The target was the UPF0102 protein BGO92_15420 from Rhodospirillales, or possibly one domain of it.

Target sequence: MSERSRTGKRAETVAAWWLRLKGFAILARGWSSRRGSGAGEIDIVARRGNLLAFVEVKARADQESAAHALRPAQRSRISRGAQAFVAAHPHLQRCAMRFDVILVSPGRWPCHISDAWRMDA

Starting antibody Fv, with its heavy (H:) and light (L:) chains each numbered sequentially: VH: QVQLQESGPGLVKPSETLSLTCAVSGHSISGGYLWGWIRQPPGRGLEWIGSIYYTGKTLTNPSLKSRATISVDTSKNQFSLKLNSVTAADTAVYYCARMNIYIPYFEYWGQGTLVTVSS VL: DIQLTQSPSFLSASVGDRVTIICRASQGISDDLAWYQQKPGKAPKLLIYAASNLQSGVPSRFSGSGSGTEFTLTISSLQPEDFATYYCQQTYALPLTFGQGTKVEIK

Here is the predicted structure of the unmutated complex.
């Protein structure tokens, strides 16, 4: 397993714990819908009350530099993934959807960017 | 050189409250750590009771949530466990331990303290 | 709750033997698994974290492998000081849970 892949797995584990400390229940990790749908994989799906957060996790050496890492195409794929997730879990339809980024850097506290983008136009 | 030391009564009567304190030395209780309580009945396996973050946020095993209260005192660099309405089934060695959220496993443990629940 | 089941629960082995202990999870837990050693009268000691990473100060005869639902702790050449009970523990989901333990006796 490459070092980049191990770094990504560790960052996701750290992010999941950070979310638990903030009161979120982790509903899914590495969730994807049917292949070919155009929906991207979602790193973490988390819930706190009526809030359903779809979280992208980035492992970066510099948190400020990493804040610019999420490209429009990635946001679009994750947003379609979130729609697919809710379609597959009808009891969550009334939850408010939010798209977050968590930046994980060695030796630093995770940086949680809440509401990093929206599906609206 | 983080050291954890449990303290509290070794004997508790049924229906009373078990109360333990973990003193942390060599490191501040504040930071990216979770401070946990784990117990082990004699001759048996390990059971996670709960953990606390220095801000006061707790994570508690649902099996014990109605009876267990975990608290932290950052000014004394200590955290504590209260377990209400104890029975003989609560007799165990109680450990405090530290988990680093970057390596979310218990890497430092206290020596453990036996608490016996008996009339 | 995620159940961890260790096998065997008990084993006897000679010094120099290769010893293998298996931990099975009731659902996939990625590599979010640790192994602990506990000697009589002592607190558990972390040996392996994230399924395969050796904790600092742990002898290289200990190794871990696996992901998903099946994990293995291996002692490549058993030593007299390895008499202990070994526990796996998952950190994938709450509540945190431990395996029931594997007691290793030295012949």
């Amino acid at each position: 397993m490459s070092e980049r892949s191990r770094t990504g797995k560790r960052a996701e584990t750290v992010a999941a714990w950070w979310l638990r400390l903030k009161g979120f229940a982790i509903l899914a990790r590495g969730w994807s819908s049917r292949r070919g749908s155009g929906a991207g994989e979602i790193d973490i799906v988390a819930r706190r009350g009526n809030l359903l957060a779809f979280v992208e996790v980035k492992a970066r050496a510099d948190q400020e530099s990493a804040a610019h890492a999420l490209r429009p195409a990635q946001r679009s794929r994750i947003s379609r993934g979130a729609q697919a997730f809710v379609a597959a879990h009808p009891h969550l339809q009334r939850c408010a959807m939010r798209f977050d980024v968590i930046l994980v850097s060695p030796g630093r506290w995770p940086c949680h960017i809440s509401d990093a983008w929206r599906m609206d136009a | 050189q983080v050291q954890l030391q449990e303290s509290g009564p070794g004997l508790v009567k049924p229906s009373e409250t078990l109360s333990l304190t973990c003193a942390v030395s060599g490191h501040s209780i504040s930071g990216g750590y979770l401070w946990g309580w784990i117990r082990q009945p004699p001759g048996r396996g390990l059971e996670w009771i709960g953990s606390i973050y220095y801000t006061g946020k707790t994570l508690t095993n649902p099996s014990l949530k109605s009876r267990a209260t975990i608290s932290v005192d950052t000014s004394k660099n200590q955290f504590s466990l209260k377990l209400n309405s104890v029975t003989a089934a609560d007799t165990a060695v109680y450990y405090c331990a530290r988990m680093n959220i970057y390596i979310p496993y218990f890497e430092y443990w206290g020596q453990g303290t036996l608490v016996t629940v008996s009339s | 709750d995620i159940q961890l089941t260790q096998s065997p629960s008990f084993l006897s082995a000679s010094v120099g033997d290769r010893v293998t202990i298996i931990c099975r999870a009731s659902q996939g837990i990625s590599d979010d698994l640790a192994w602990y050693q506990q000697k009589p009268g002592k607190a558990p000691k972390l040996l392996i974290y994230a399924a395969s990473n050796l904790q600092s100060g742990v002898p290289s005869r200990f190794s871990g492998s696996g992901s998903g639902t099946e994990f293995t702790l291996t002692i490549s050449s058993l030593q007299p000081e390895d008499f202990a009970t070994y526990y796996c523990q998952q950190t994938y989901a709450l509540p945190l849970t431990f395996g029931q333990g594997t007691k290793v006796e030295i012949k």

All structures and effects on binding described here were computed, not measured.

## Variant 1: H:L34F/L:T91D

For binding to the target, H:L34F/L:T91D was predicted to be very harmful. In the starting design, which served as the first template, H:L34 lay against W17 and L21 of a target helix (target residues carry no prefix), and the backbone of L:T91 hydrogen-bonded to W17. The variant could not be placed reliably on the target. Phenylalanine may have crowded this nonpolar patch, or aspartate may have been costly to bury beside it.

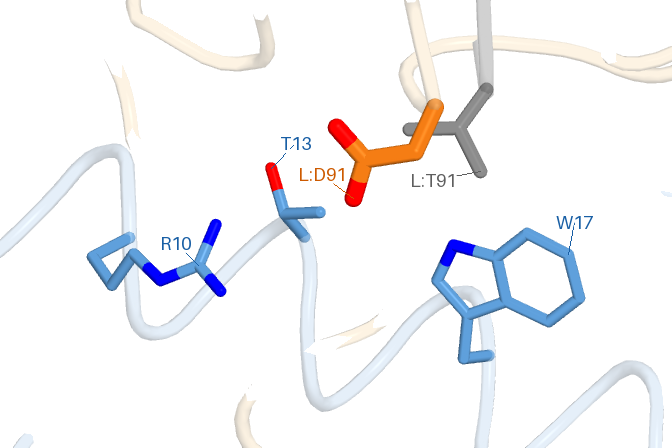
L:T91D near target R10, T13 and W17, with the old side chain gray, the new one orange and the target's residues blue. Here and below, any dashes link polar atoms that lie close in one sampled model; only those that persist from model to model count as bonds in the text.

## Variant 2: H:G32T/H:P104K

H:G32T/H:P104K left the antibody a much weaker predicted binder. H:G32 had only grazed W109, whereas H:P104 in CDR-H3 had rested on T13 and W17. No dependable complex emerged. Exchanging a compact, rigid ring for a flexible, charged chain could have disturbed both packing and loop shape, although the threonine may have contributed.

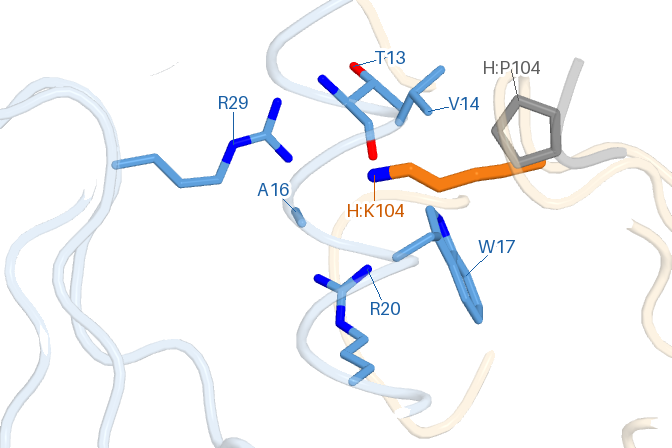
H:P104K, with the variant laid onto the template's pose, near target T13, V14, A16, W17, R20 and R29.

## Variant 3: H:Y54P/H:L59Y

Against the target, H:Y54P/H:L59Y made for a far worse binder in the prediction. H:Y54 had made no lasting contact, while H:L59 had packed against W17. The variant's binding mode was uncertain. Proline might have distorted CDR-H2, or tyrosine might have been too large for the leucine's place.

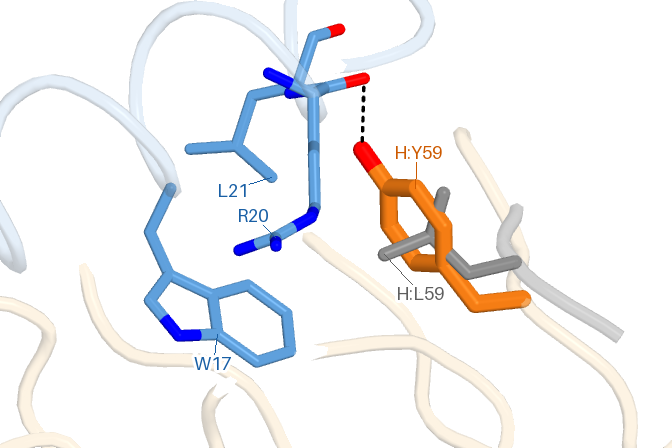
H:L59Y beside target W17, R20 and L21.

## Variant 4: L:Y92L

The single change L:Y92L was computed to be very harmful to binding. The tyrosine had packed against R29 on a target strand, and its backbone had hydrogen-bonded to R20. With leucine there was no convincing pose. Because leucine offers the same backbone groups, the loss probably lay in the aromatic side chain, whose flat face suits an arginine.

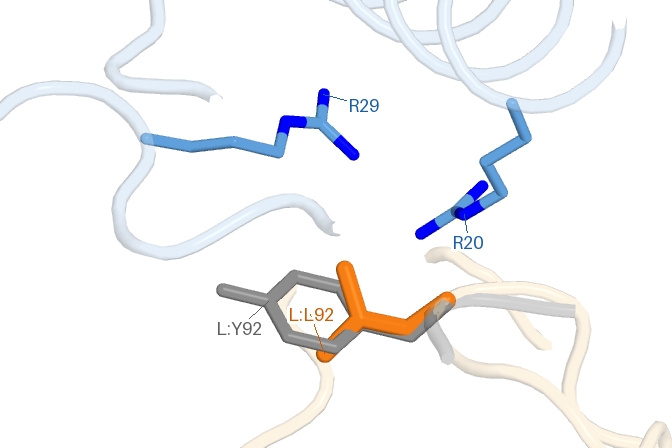
L:Y92L beside target R20 and R29.

## Variant 5: L:T91I

L:T91I left the antibody a stronger predicted binder and was carried into the template. Isoleucine kept the backbone hydrogen bond to W17 and added packing against that residue. It is branched like threonine but larger and without the hydroxyl, so it plausibly matched the tryptophan's nonpolar surface better.

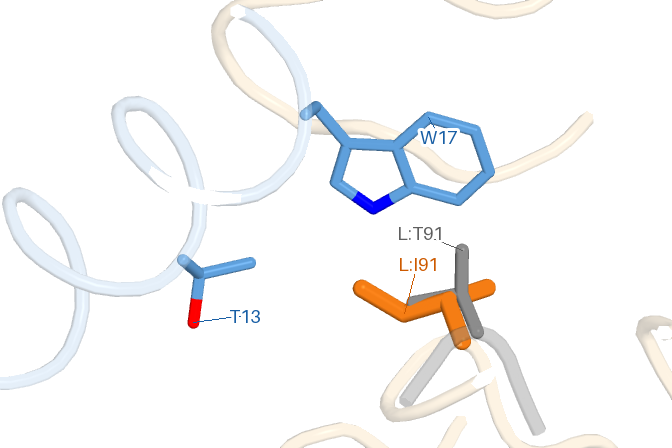
L:T91I beside target T13 and W17.

## Variant 6: H:G31L/H:L59E

Against the target, H:G31L/H:L59E made for a worse modelled binder. H:G31 had brushed W109 and H:L59 had packed against W17, but neither replacement held a steady contact. The likelier cost was the loss of leucine from W17, since a carboxylate is a poor substitute on an aromatic surface, but neither change was tested alone.

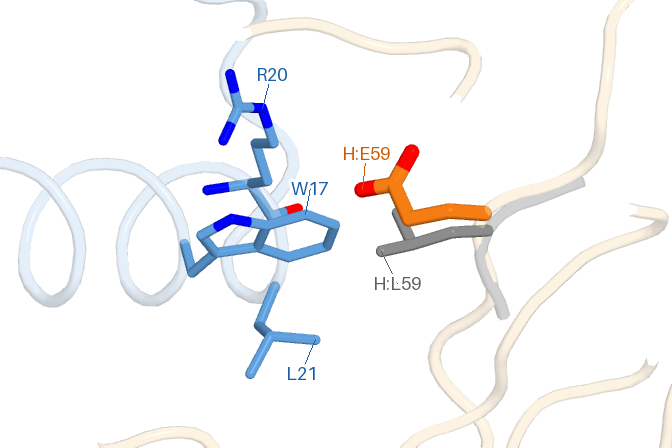
H:L59E near target W17, R20 and L21.

## Variant 7: H:I103Q/L:D32E

For binding to the target, H:I103Q/L:D32E was predicted to be beneficial, and both changes joined the template. H:103 had no persistent target contact before or after. L:E32 preserved the aspartate's hydrogen bond and packing with T13, as well as its salt bridge to R29. Nearby, the backbone of L:Y92 gained a hydrogen bond to R29. The longer acid may have held the arginine in a better position, though an indirect effect of the glutamine was also possible.

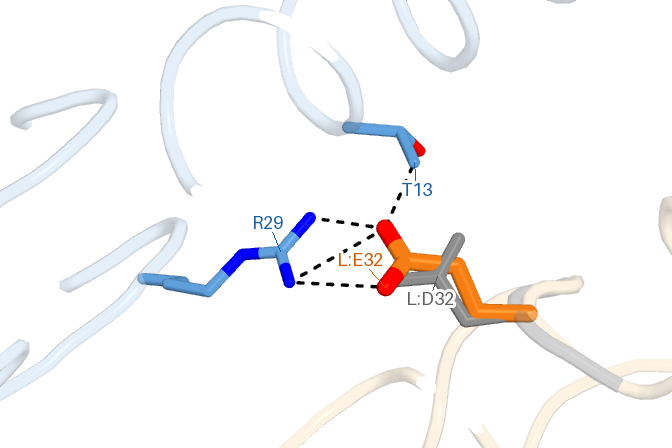
L:D32E with target T13 and R29.

## Variant 8: H:G31I/L:L94F

H:G31I/L:L94F left the antibody a much weaker binder, as modelled. H:G31 had been marginal to the interface at W109, whereas L:L94 had fitted against both W17 and R20. No reliable arrangement was found for the variant. A rigid phenyl ring may not have fitted the leucine's space, or isoleucine may have strained a loop that relied on glycine.

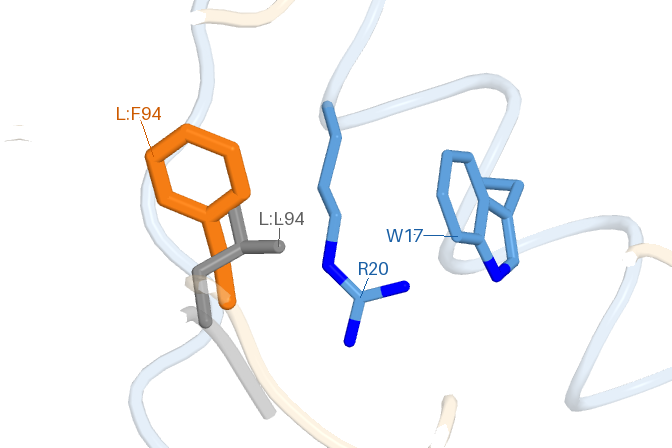
L:L94F beside target W17 and R20.

## Variant 9: H:K57W/L:I91Y

Against the target, H:K57W/L:I91Y made for a far worse predicted binder. In the template, H:K57 lay against L21 and the backbone of L:I91 bonded to W17. The variant had no well-defined position on the target. Both changes brought large rings next to the same helix, and either could have obstructed a close approach.

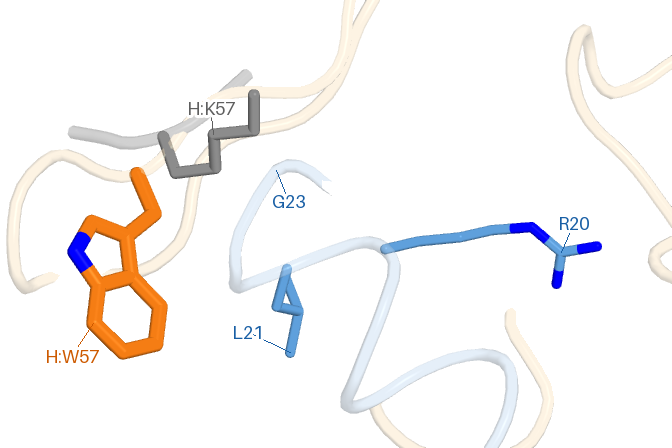
H:K57W near target R20, L21 and G23.

## Variant 10: L:I91V/L:L94E

For binding to the target, L:I91V/L:L94E was computed to be very harmful. Valine retained the backbone hydrogen bond to W17. Glutamate at L:94 still touched R20, but it lost the leucine's packing on W17 and formed no salt bridge in return. H:I101 also lost its contact with L21. These losses suggested that covering nonpolar surface mattered more here than placing an acid near an arginine.

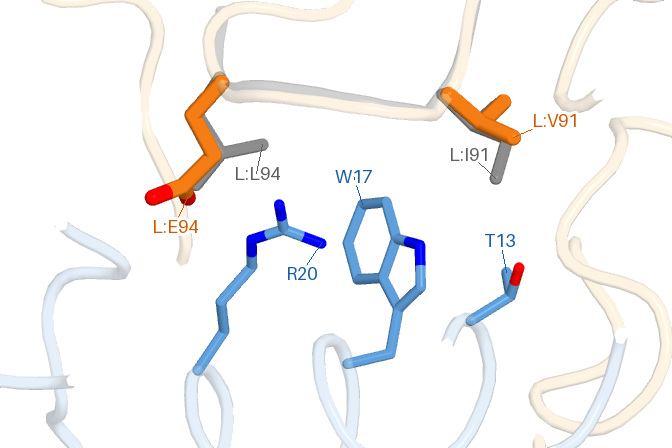
L:I91V/L:L94E with target T13, W17 and R20.

## Variant 11: L:Y92P/L:A93K

L:Y92P/L:A93K left the antibody a much weaker predicted binder. L:Y92 had packed against R29 and made backbone hydrogen bonds to R20 and R29, while L:A93 had lightly touched R20. The modelled complex was too uncertain to interpret. Proline removed the aromatic ring and restricted the backbone, and lysine added positive charge near the arginines, so either was a plausible cause.

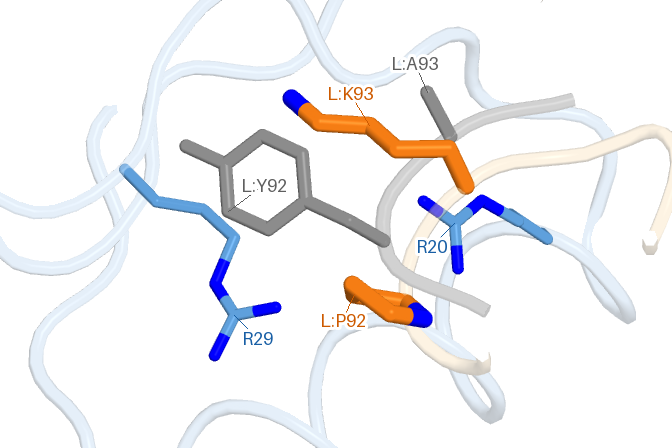
L:Y92P/L:A93K near target R20 and R29.

## Variant 12: H:G32L/L:I91V

Against the target, H:G32L/L:I91V made for an essentially unchanged predicted binder, and the template was kept. Leucine at H:32 packed against W18 and W109, where glycine had only skimmed W109. Valine at L:91, however, lost the backbone hydrogen bond and made only faint contact with W17 and R20. Packing of H:K57 on L21 and of H:Y102 on W109 also disappeared, so gains and losses may have cancelled. The tolerance of valine here pointed toward L:L94E as the main problem in variant 10, without proving it.

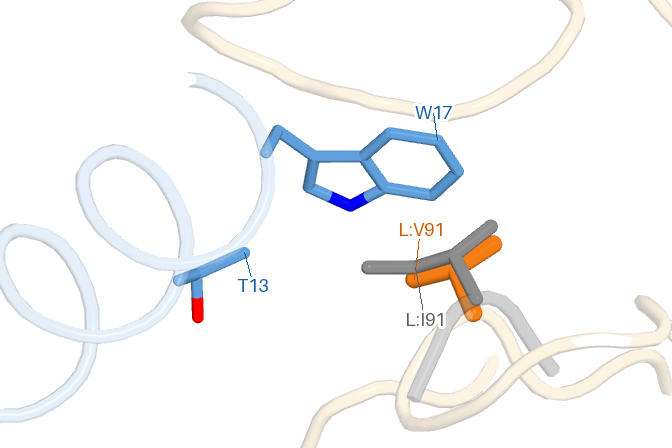
L:I91V beside target T13 and W17.

## Variant 13: H:K57R/H:Y102W

For binding to the target, H:K57R/H:Y102W was predicted to be beneficial, and the pair entered the template. Arginine kept the lysine's packing on L21 and added a hydrogen bond to the backbone of R20, a role suited to its long reach and guanidinium group. H:W102 retained the tyrosine's packing on V14, R108 and W109 and its hydrogen bond to the R108 backbone. It gave up the contact with P110 and the bond to the W109 backbone. The arginine's new bond offered the more visible explanation, but the larger ring might also have fitted better, and the two effects were not separated.

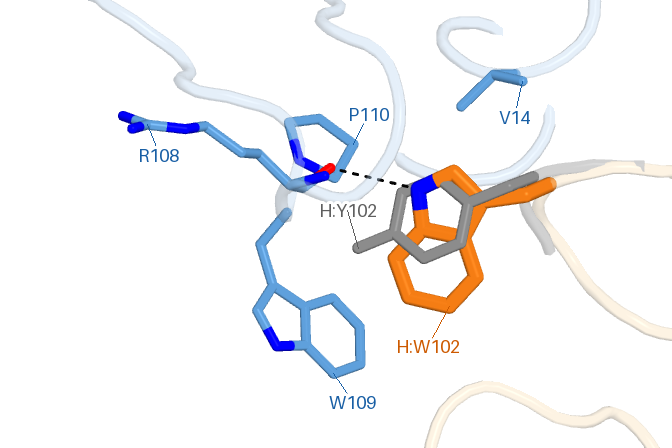
H:Y102W with target V14, R108, W109 and P110.

## Variant 14: H:I101V/L:L94V

H:I101V/L:L94V left the antibody a weaker binder in the prediction. H:I101 had packed against W18, L21 and W109, whereas valine only grazed V14, W17 and L21. At L:94, valine kept the contact with R20 but no longer packed on W17. Both side chains remained hydrophobic, which suggested that length also mattered at one or both sites.

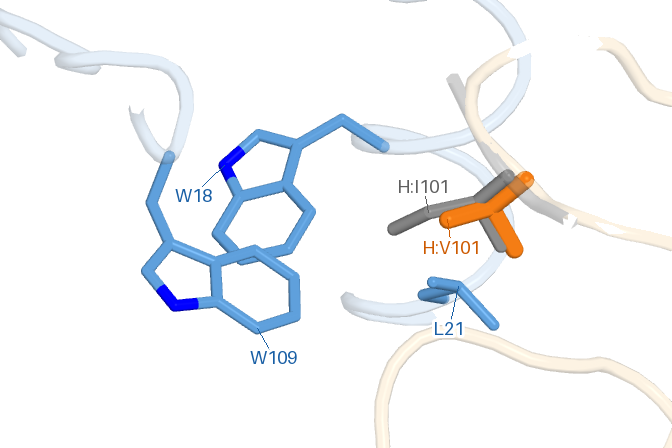
H:I101V near target W18, L21 and W109.

## Variant 15: H:G32D/L:L94Y

Against the target, H:G32D/L:L94Y made for a far worse computed binder. The template's H:G32 had just reached W109, and L:L94 had packed against W17 and R20. No credible pose remained. Tyrosine may have been too bulky, as suspected for phenylalanine at L:94, or aspartate may have been unwelcome beside W109.

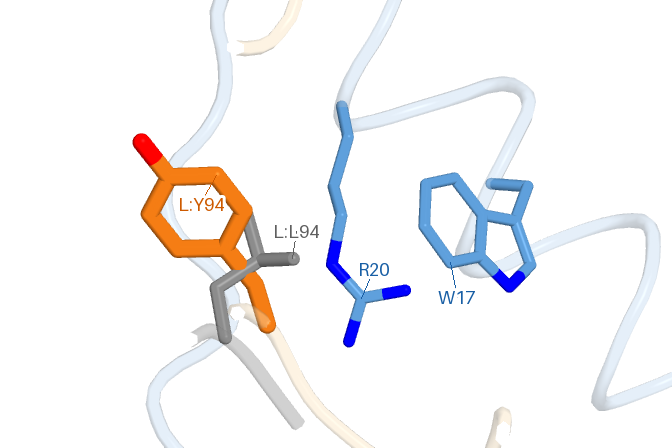
L:L94Y beside target W17 and R20.

## The resulting design and the target's preferences

The best design was variant 13, which carried H:K57R/H:Y102W/H:I103Q/L:D32E/L:T91I. It was predicted to bind far better than the starting antibody, and its interface was modelled with confidence.

Final sequence: VH: QVQLQESGPGLVKPSETLSLTCAVSGHSISGGYLWGWIRQPPGRGLEWIGSIYYTGRTLTNPSLKSRATISVDTSKNQFSLKLNSVTAADTAVYYCARMNIWQPYFEYWGQGTLVTVSS VL: DIQLTQSPSFLSASVGDRVTIICRASQGISDELAWYQQKPGKAPKLLIYAASNLQSGVPSRFSGSGSGTEFTLTISSLQPEDFATYYCQQIYALPLTFGQGTKVEIK

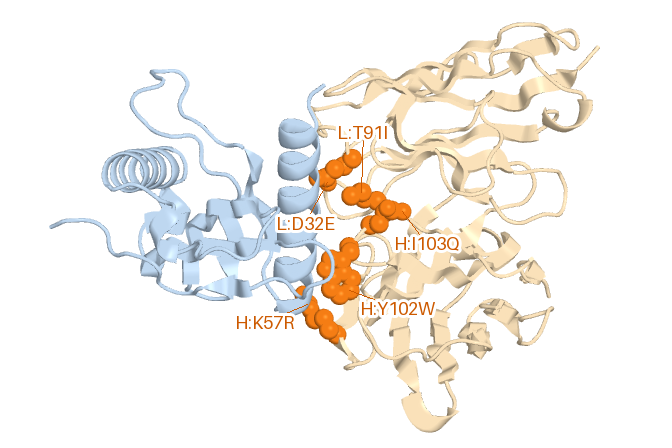
The whole final complex, with the target pale blue, the binder pale orange and the side chains that differ from the start as orange spheres.

Above all, the predictions favored close nonpolar packing around the target's W17. This came from H:L34, H:L59, H:M99, H:P104, L:I91, L:L94 and L:L96, while H:I101 extended the packing to W18, L21 and W109. Medium-sized aliphatic side chains suited this region. Isoleucine improved on threonine at L:91, and every variant that replaced leucine at L:94 fared worse, although each also carried a second change.

Around that core, the predictions favored aromatic residues at H:102, against V14 and the R108–W109 loop, and at L:92, against R29, where leucine alone was enough to cause a large loss. Charged side chains were accommodated where they had a polar partner: an acid at L:32 for T13 and R29, and arginine at H:57 for the backbone of R20.

The predictions argued against placing charges or larger rings in the shell around W17, shortening its leucines and isoleucines, or introducing proline at H:54 or L:92. Those warnings rested on paired changes, so they applied more firmly to the pattern than to any single substitution.